Scientist: The target is peptide-methionine (S)-S-oxide reductase from Flavobacterium: MDTTIKKAGFGGGCHWCTEAVFASLKGVVSVAQGWIAGSGENDSFSEGVVIEYDTQTINLQTLIAVHLYTHSATSLHSMRGKYRSAIYTFNDEDIALGESAIAELQNNFEDAIITKVLPFSEFTLSKEEQLNYYYSDTQRPFCETYINPKLRVILKQFADVADDAKLQHLKSMRYI

The starting nanobody, numbered sequentially rather than by an antibody scheme, is: EVQLVESGGGLVQAGGSLRLSCVASGIDLEFDVMAWYRQPPGNERDWVATIRDEYIVYADSVKGRFTVSRDNAKNTLYLQMNSLEPEDTATYYCWDEIRNIWGQGTLVTVSS

Co-folded model of the target and the binder:
């Protein structure tokens, strides 16, 4: 129906966490969870997602801001081969937009943002039993410890794009 | 076929230590979420800890005393239990969260 749907890829933490973050945003119409590769030095597979989003509801700059605030975007920790911190672009215009968005956000971070803007190369979808991990059971200890804090960032700092229906269970937990 | 086999249980004095093992076959633990549960005599199973890669979560009752680790080369999950208390007496199970597969359990008895 609408030709304003675009793709973007994201990596930087476990792909269950990343899946949950983007699945919780208005305007994100699909989230594919798996392994994603860039080009050149970044051509190895790393955990990530490919999303489709409605540009009339949410833009790439907002998606990048959400990503930077919901993973350790300033840390070059030893697991970066498995959890490469990146935004994967499907066209040349988004490269410039992505680099500009990171530059504009840098003042909000005490340390240098290490997240890369990379041209997309390849994606491998996770096995069916691993998909939709968070929303298949939000009460799992992993979800409570590692995913819910990220989703609370969305509710606090990105309320205008938060999918309130999907996040209802965290709103009632505010009373604790 | 996927199988989980726990071992290392036994009788130990309060304040002592034990290390439990869970050997997996038919799956690769490196790409999975694994957990330890325990069932005290006459009670329901209680969650103990969960591990995925470097992401580890402990129940409050065992935090600081128990450590989960994994040896991918041996396809084995470990639970190091220190400073054991009589309340830690239970049958301990490993669990594959993704496939909902349980081991047979190994009994730990902590005497006072």

Colleague: All structures and binding outcomes here are computational estimates, and none has been measured.

Scientist: What does T50I+Y55F do in the binder's CDR2?

Colleague: It is predicted to weaken binding. T50 only grazes target P141, while Y55 hydrogen-bonds to the target's C14 backbone and nestles among C14, Y83, F142 and Y146. Phenylalanine lacks the hydroxyl, but with no reliable pose, neither edit can be singled out.

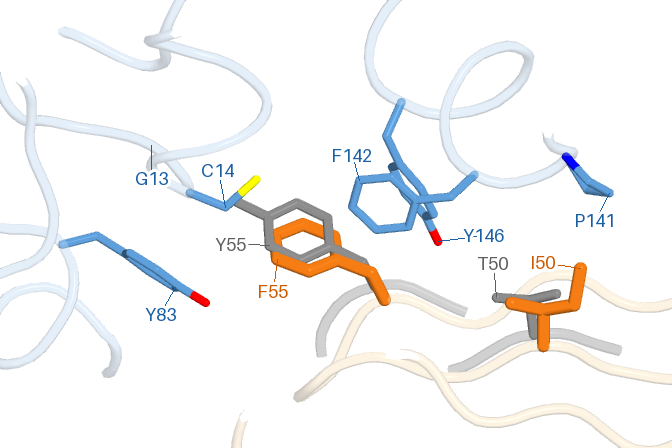
T50I+Y55F near target C14, P141 and F142, with old side chains gray, new ones orange and target residues blue. The close-ups each come from a single predicted structure, whose polar contacts are dashed; the text counts only contacts that most of the models share.

Scientist: And R52Y+V57W, in the same loop?

Colleague: That ranks far worse. R52 forms a salt bridge with target E47, hydrogen-bonds to H15 and rests against W16 and F142; V57 lies against target P141, T145 and Y146. The variant cannot be placed confidently, perhaps because of lost charge or added bulk.

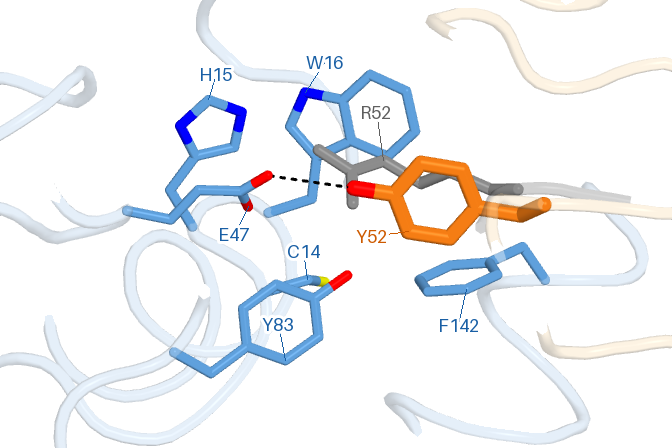
R52Y beside target H15, W16, E47 and F142.

Scientist: What about D53P+Y55F?

Colleague: The modelled interaction gets much weaker. D53 has a salt bridge to target K82 and a hydrogen bond to Y83. Proline's side chain offers neither and may distort CDR2, though the pose is uncertain and Y55F could contribute.

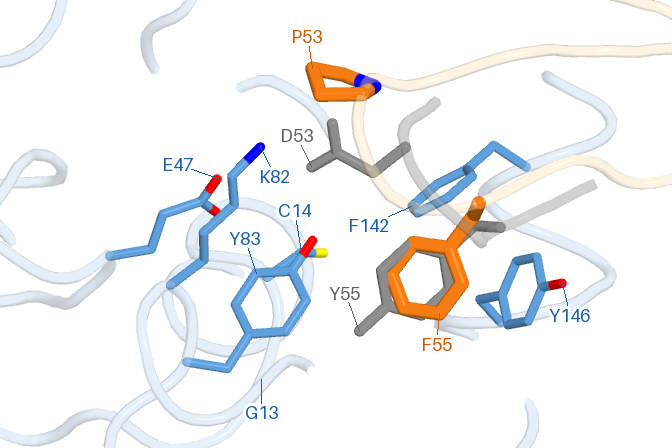
D53P+Y55F with target C14, K82, Y83 and F142.

Scientist: How does E97D+R99H fare in CDR3?

Colleague: It ranks worse. D97 keeps the hydrogen bond to target Y133 but loses the packing against Y133 and R140, suggesting that reach matters. H99 removes a positive charge near target K127, yet makes no lasting contact.

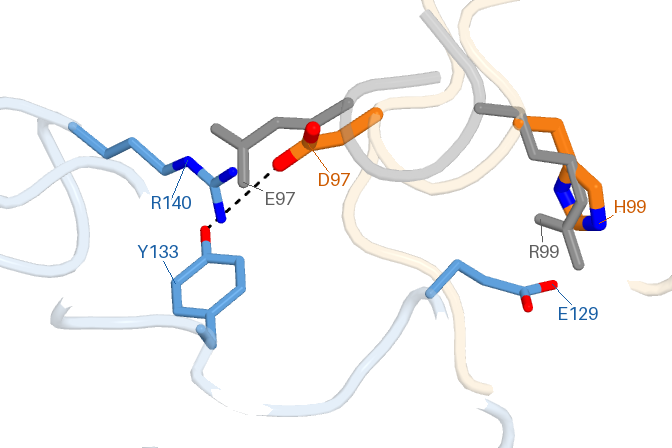
E97D+R99H near target E129, Y133 and R140.

Scientist: What happens with Y55M alone?

Colleague: Predicted binding is about the same, so the parent sequence stays. Methionine loses the hydrogen bond but still touches target C14, Y83, F142 and Y146. Filling this largely aromatic pocket seems to matter more than the hydroxyl.

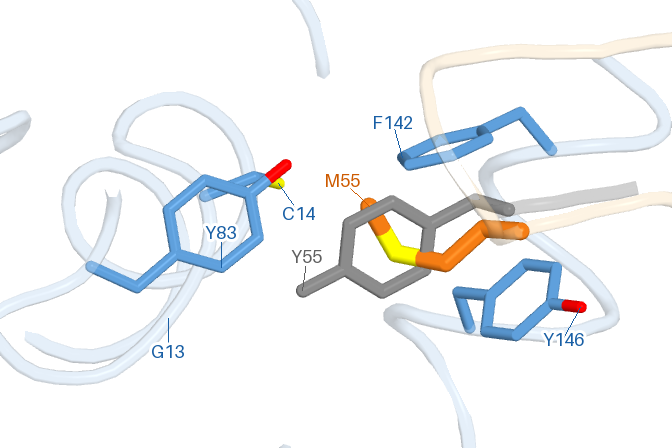
Y55M among target C14, Y83, F142 and Y146.

Scientist: And D32Y+V33M in CDR1?

Colleague: It is predicted to bind much more tightly and becomes the parent sequence. D32 has no stable partner, whereas Y32 hydrogen-bonds to target E129 and leans on Q130. M33 keeps valine's contact with target W16 and also reaches F142, while binder R52 trades F142 for C14. Both larger side chains plausibly cover unused surface.

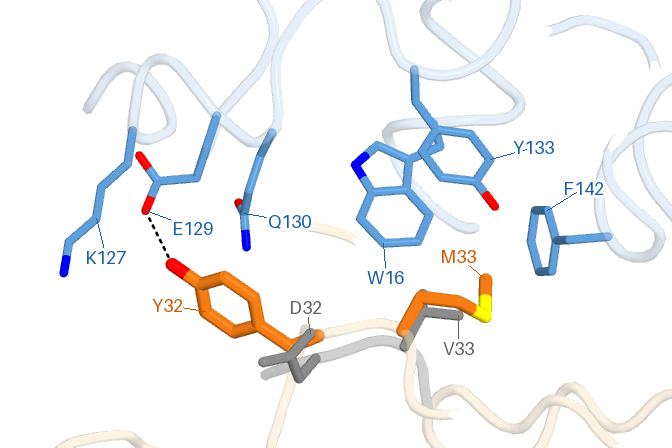
D32Y+V33M with target W16, E129, Q130 and F142.

Scientist: From there, what does D53L+Y55H do?

Colleague: The ranking hardly moves, and neither edit is kept. L53 swaps aspartate's polar bonds for packing against target M79, K82 and Y83. H55 retains the aromatic neighbours but loses target C14. A gain and a loss might be cancelling.

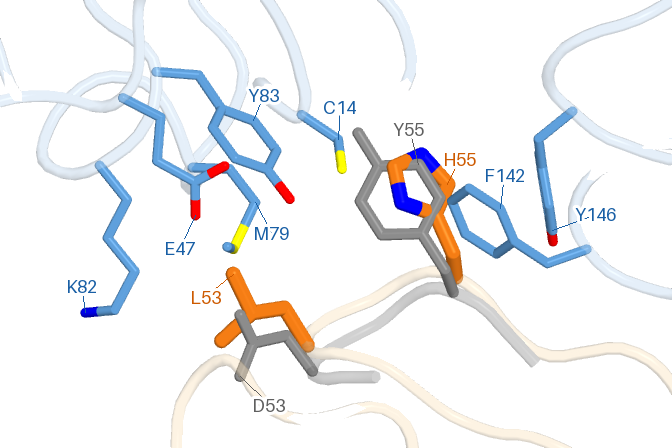
D53L+Y55H near target C14, M79, K82, Y83 and F142.

Scientist: What about Y55M on this parent sequence?

Colleague: Again it ranks about level, so Y55 stays. Methionine touches the same target residues as tyrosine, while binder R52 loses its C14 contact and exchanges a hydrogen bond to target H15 for one to Y83.

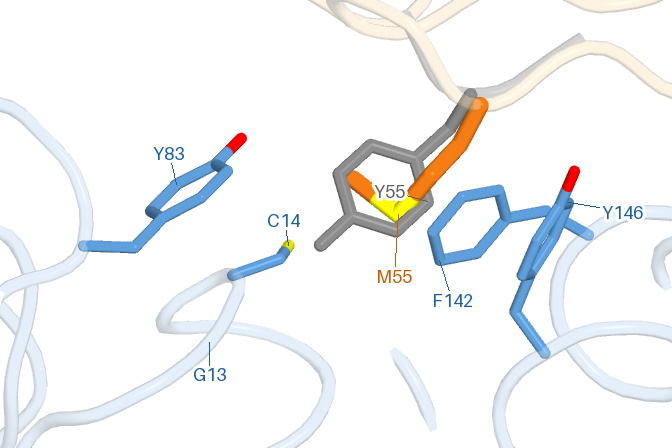
Y55M beside target C14, Y83, F142 and Y146.

Scientist: How about D53F+R99M?

Colleague: That is predicted to diminish binding sharply. F53 gives up aspartate's polar bonds to lie against target M79, K82 and Y83. M99 touches target E129 without the salt bridge R99 makes in this parent sequence, and binder E97 loses its bridge to target R140. The lost charge pairs or the ring's bulk could be responsible.

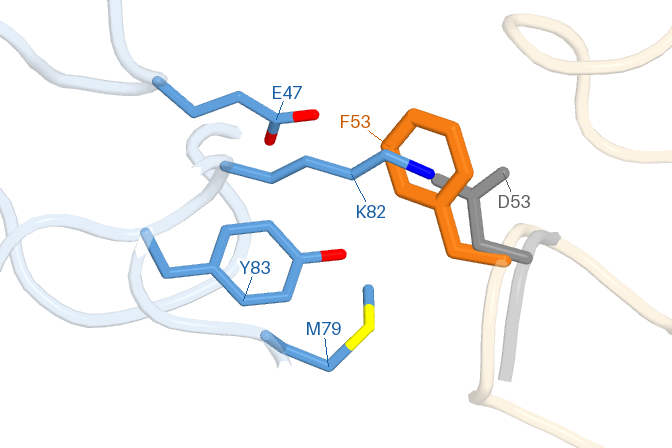
D53F with target E47, M79, K82 and Y83.

Scientist: What does Y55T give?

Colleague: A much weaker modelled interaction, with no dependable pose. Threonine is short and branched, so it probably cannot span the pocket between target C14 and Y146 as tyrosine and methionine do.

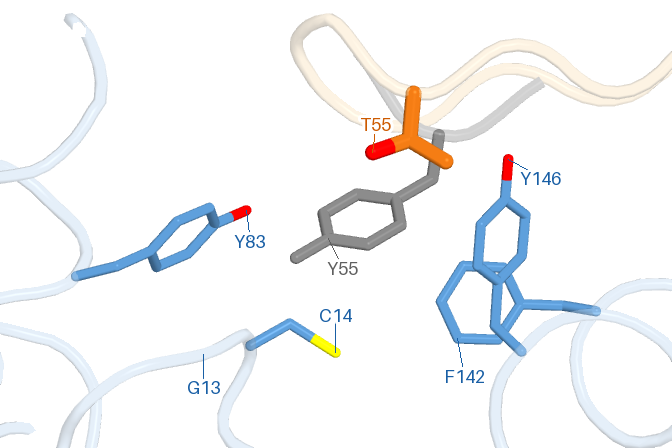
Y55T among target C14, Y83, F142 and Y146.

Scientist: And E97T, back in CDR3?

Colleague: It ranks far worse. E97 hydrogen-bonds to target Y133 and pairs with the positive charge of R140. The new geometry is unresolved, but threonine presumably lacks both the reach and the charge for that role.

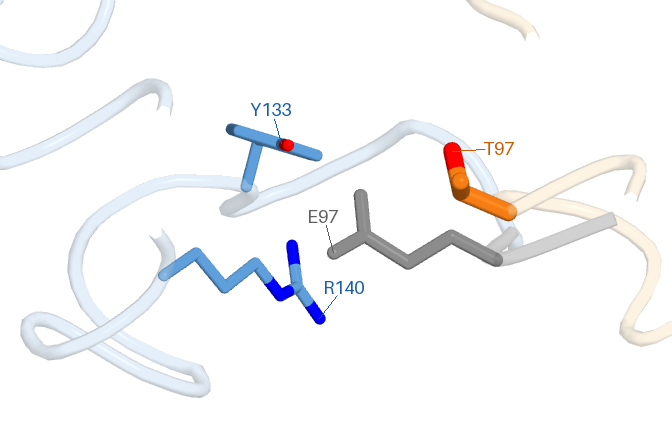
E97T beside target Y133 and R140.

Scientist: What about F31L+E97F, across CDR1 and CDR3?

Colleague: This variant is predicted to bind far more weakly. F31 rests against target W35, and its backbone hydrogen-bonds to Q130. Losing the glutamate that holds target Y133 and R140 would fit the E97T result, but no trustworthy pose emerges, and F31L's share is unknown.

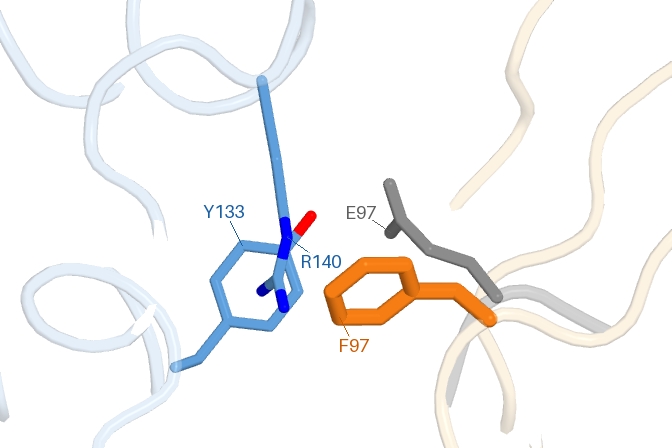
E97F near target Y133 and R140, with the variant laid onto the earlier design's pose.

Scientist: How does Y55D+I98T do?

Colleague: The modelled interaction weakens greatly. In CDR3, I98 lies against target W16, E129, Q130 and Y133, while Y55 fills the pocket by target F142. The variant's placement is unclear, but small polar side chains likely suit these aromatic surfaces poorly.

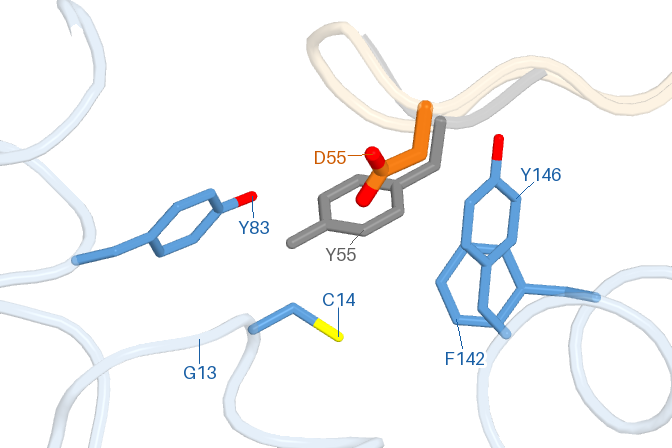
Y55D with target C14, Y83, F142 and Y146.

Scientist: And D53L by itself?

Colleague: It is predicted to strengthen binding and joins the parent sequence. Leucine loses the salt bridge to target K82 and the hydrogen bond to Y83, but packs against both. It also removes a negative charge near target E47, so relieved repulsion may help. In hindsight, Y55H appears to offset this gain in the earlier pair.

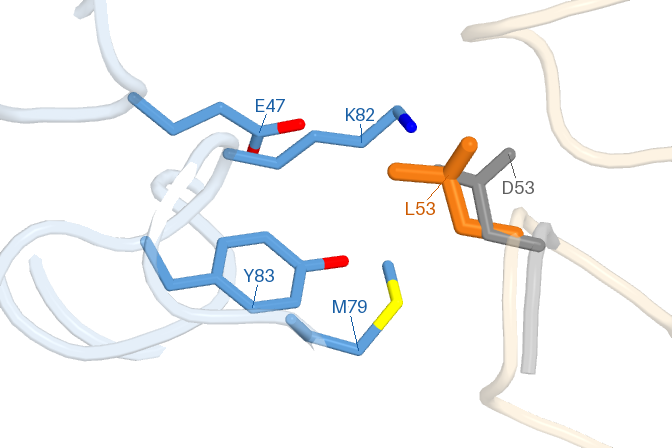
D53L near target E47, M79, K82 and Y83.

Scientist: What does adding Y55M+I98L do?

Colleague: It ranks better, and both edits carry forward. M55 keeps target C14, F142 and Y146 as neighbours, without tyrosine's hydrogen bond or Y83 contact. L98 adds target Q130 to W16, E129 and Y133, and binder L53 now reaches target M79. The earlier neutral Y55M results point toward I98L, but no variant isolates it.

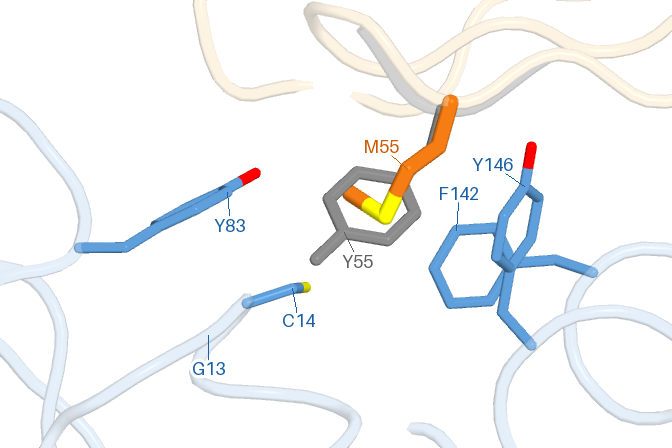
Y55M shown with target C14, Y83, F142 and Y146.

Scientist: And M33A+M55F?

Colleague: Predicted binding is essentially unchanged, so the parent sequence stands. A33 keeps target W16 but loses F142, which binder R52 picks up. F55 adds target Y83, while binder F31 and L53 lose target K82 and M79, respectively. These shifts may balance out.

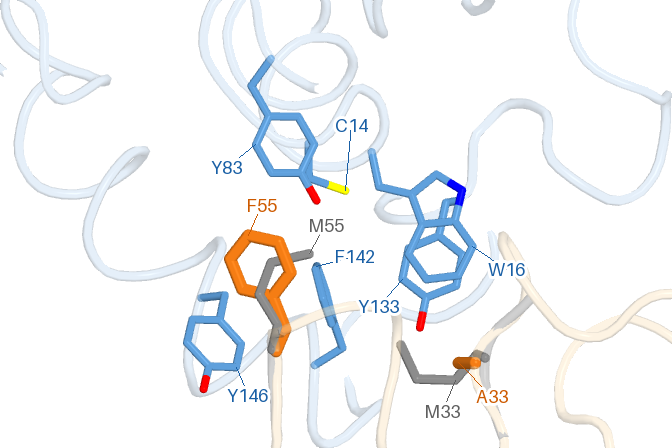
M33A+M55F near target W16, Y83, F142 and Y146.

Scientist: What about I56V+V57T in CDR2?

Colleague: It is predicted to weaken binding greatly. I56 hydrogen-bonds to target Y146 through its backbone, which valine could also do. T57 brings a hydroxyl where valine meets target P141, T145 and Y146, which may be costly to bury. With no settled pose, the contacts don't fully explain so large a drop.

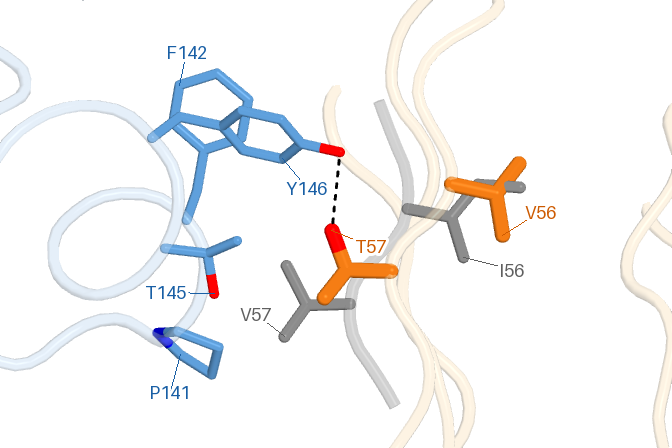
I56V+V57T beside target P141, T145 and Y146.

Scientist: How does Y32D+L98I compare?

Colleague: It ranks worse. D32 loses the hydrogen bond and packing with target E129 and merely brushes Q130, and binder F31 loses its backbone bond to Q130. I98 keeps leucine's partners, so the contacts implicate position 32, though both edits may matter.

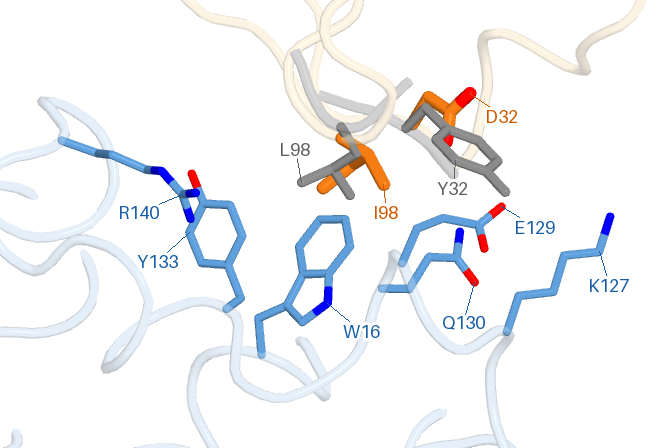
Y32D+L98I with target W16, E129, Q130 and Y133.

Scientist: Which design is best overall?

Colleague: The one carrying D32Y+V33M+D53L+Y55M+I98L, which ranks far better than the start and has a confidently predicted interface: EVQLVESGGGLVQAGGSLRLSCVASGIDLEFYMMAWYRQPPGNERDWVATIRLEMIVYADSVKGRFTVSRDNAKNTLYLQMNSLEPEDTATYYCWDELRNIWGQGTLVTVSS

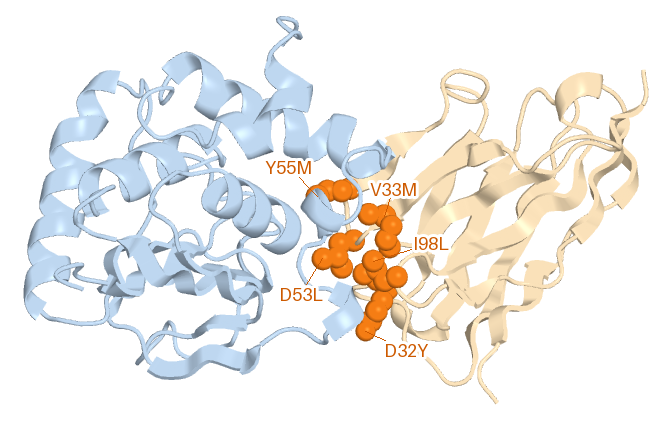
The whole final complex, with the target pale blue, the binder pale orange and side chains that differ from the start as orange spheres.

Scientist: So what does this target want from a binder?

Colleague: The predictions favor hydrophobic packing around charged anchors. In CDR2, that means R52 against target E47, leucine at 53 beside target M79, K82 and Y83, and methionine or an aromatic ring at 55 by target F142 and Y146, with I56 and V57 retained. In CDR1, they favor Y32 against target E129 and Q130, with a nonpolar residue at 33 on target W16. In CDR3, they favor glutamate at 97 for target Y133 and R140, and leucine at 98 against target W16 and Y133.

They disfavor short polar side chains at 55 and replacing E97. Proline or phenylalanine at 53, tyrosine at 52, tryptophan at 57 and threonine at 57 or 98 also look risky, although each appears only alongside another edit.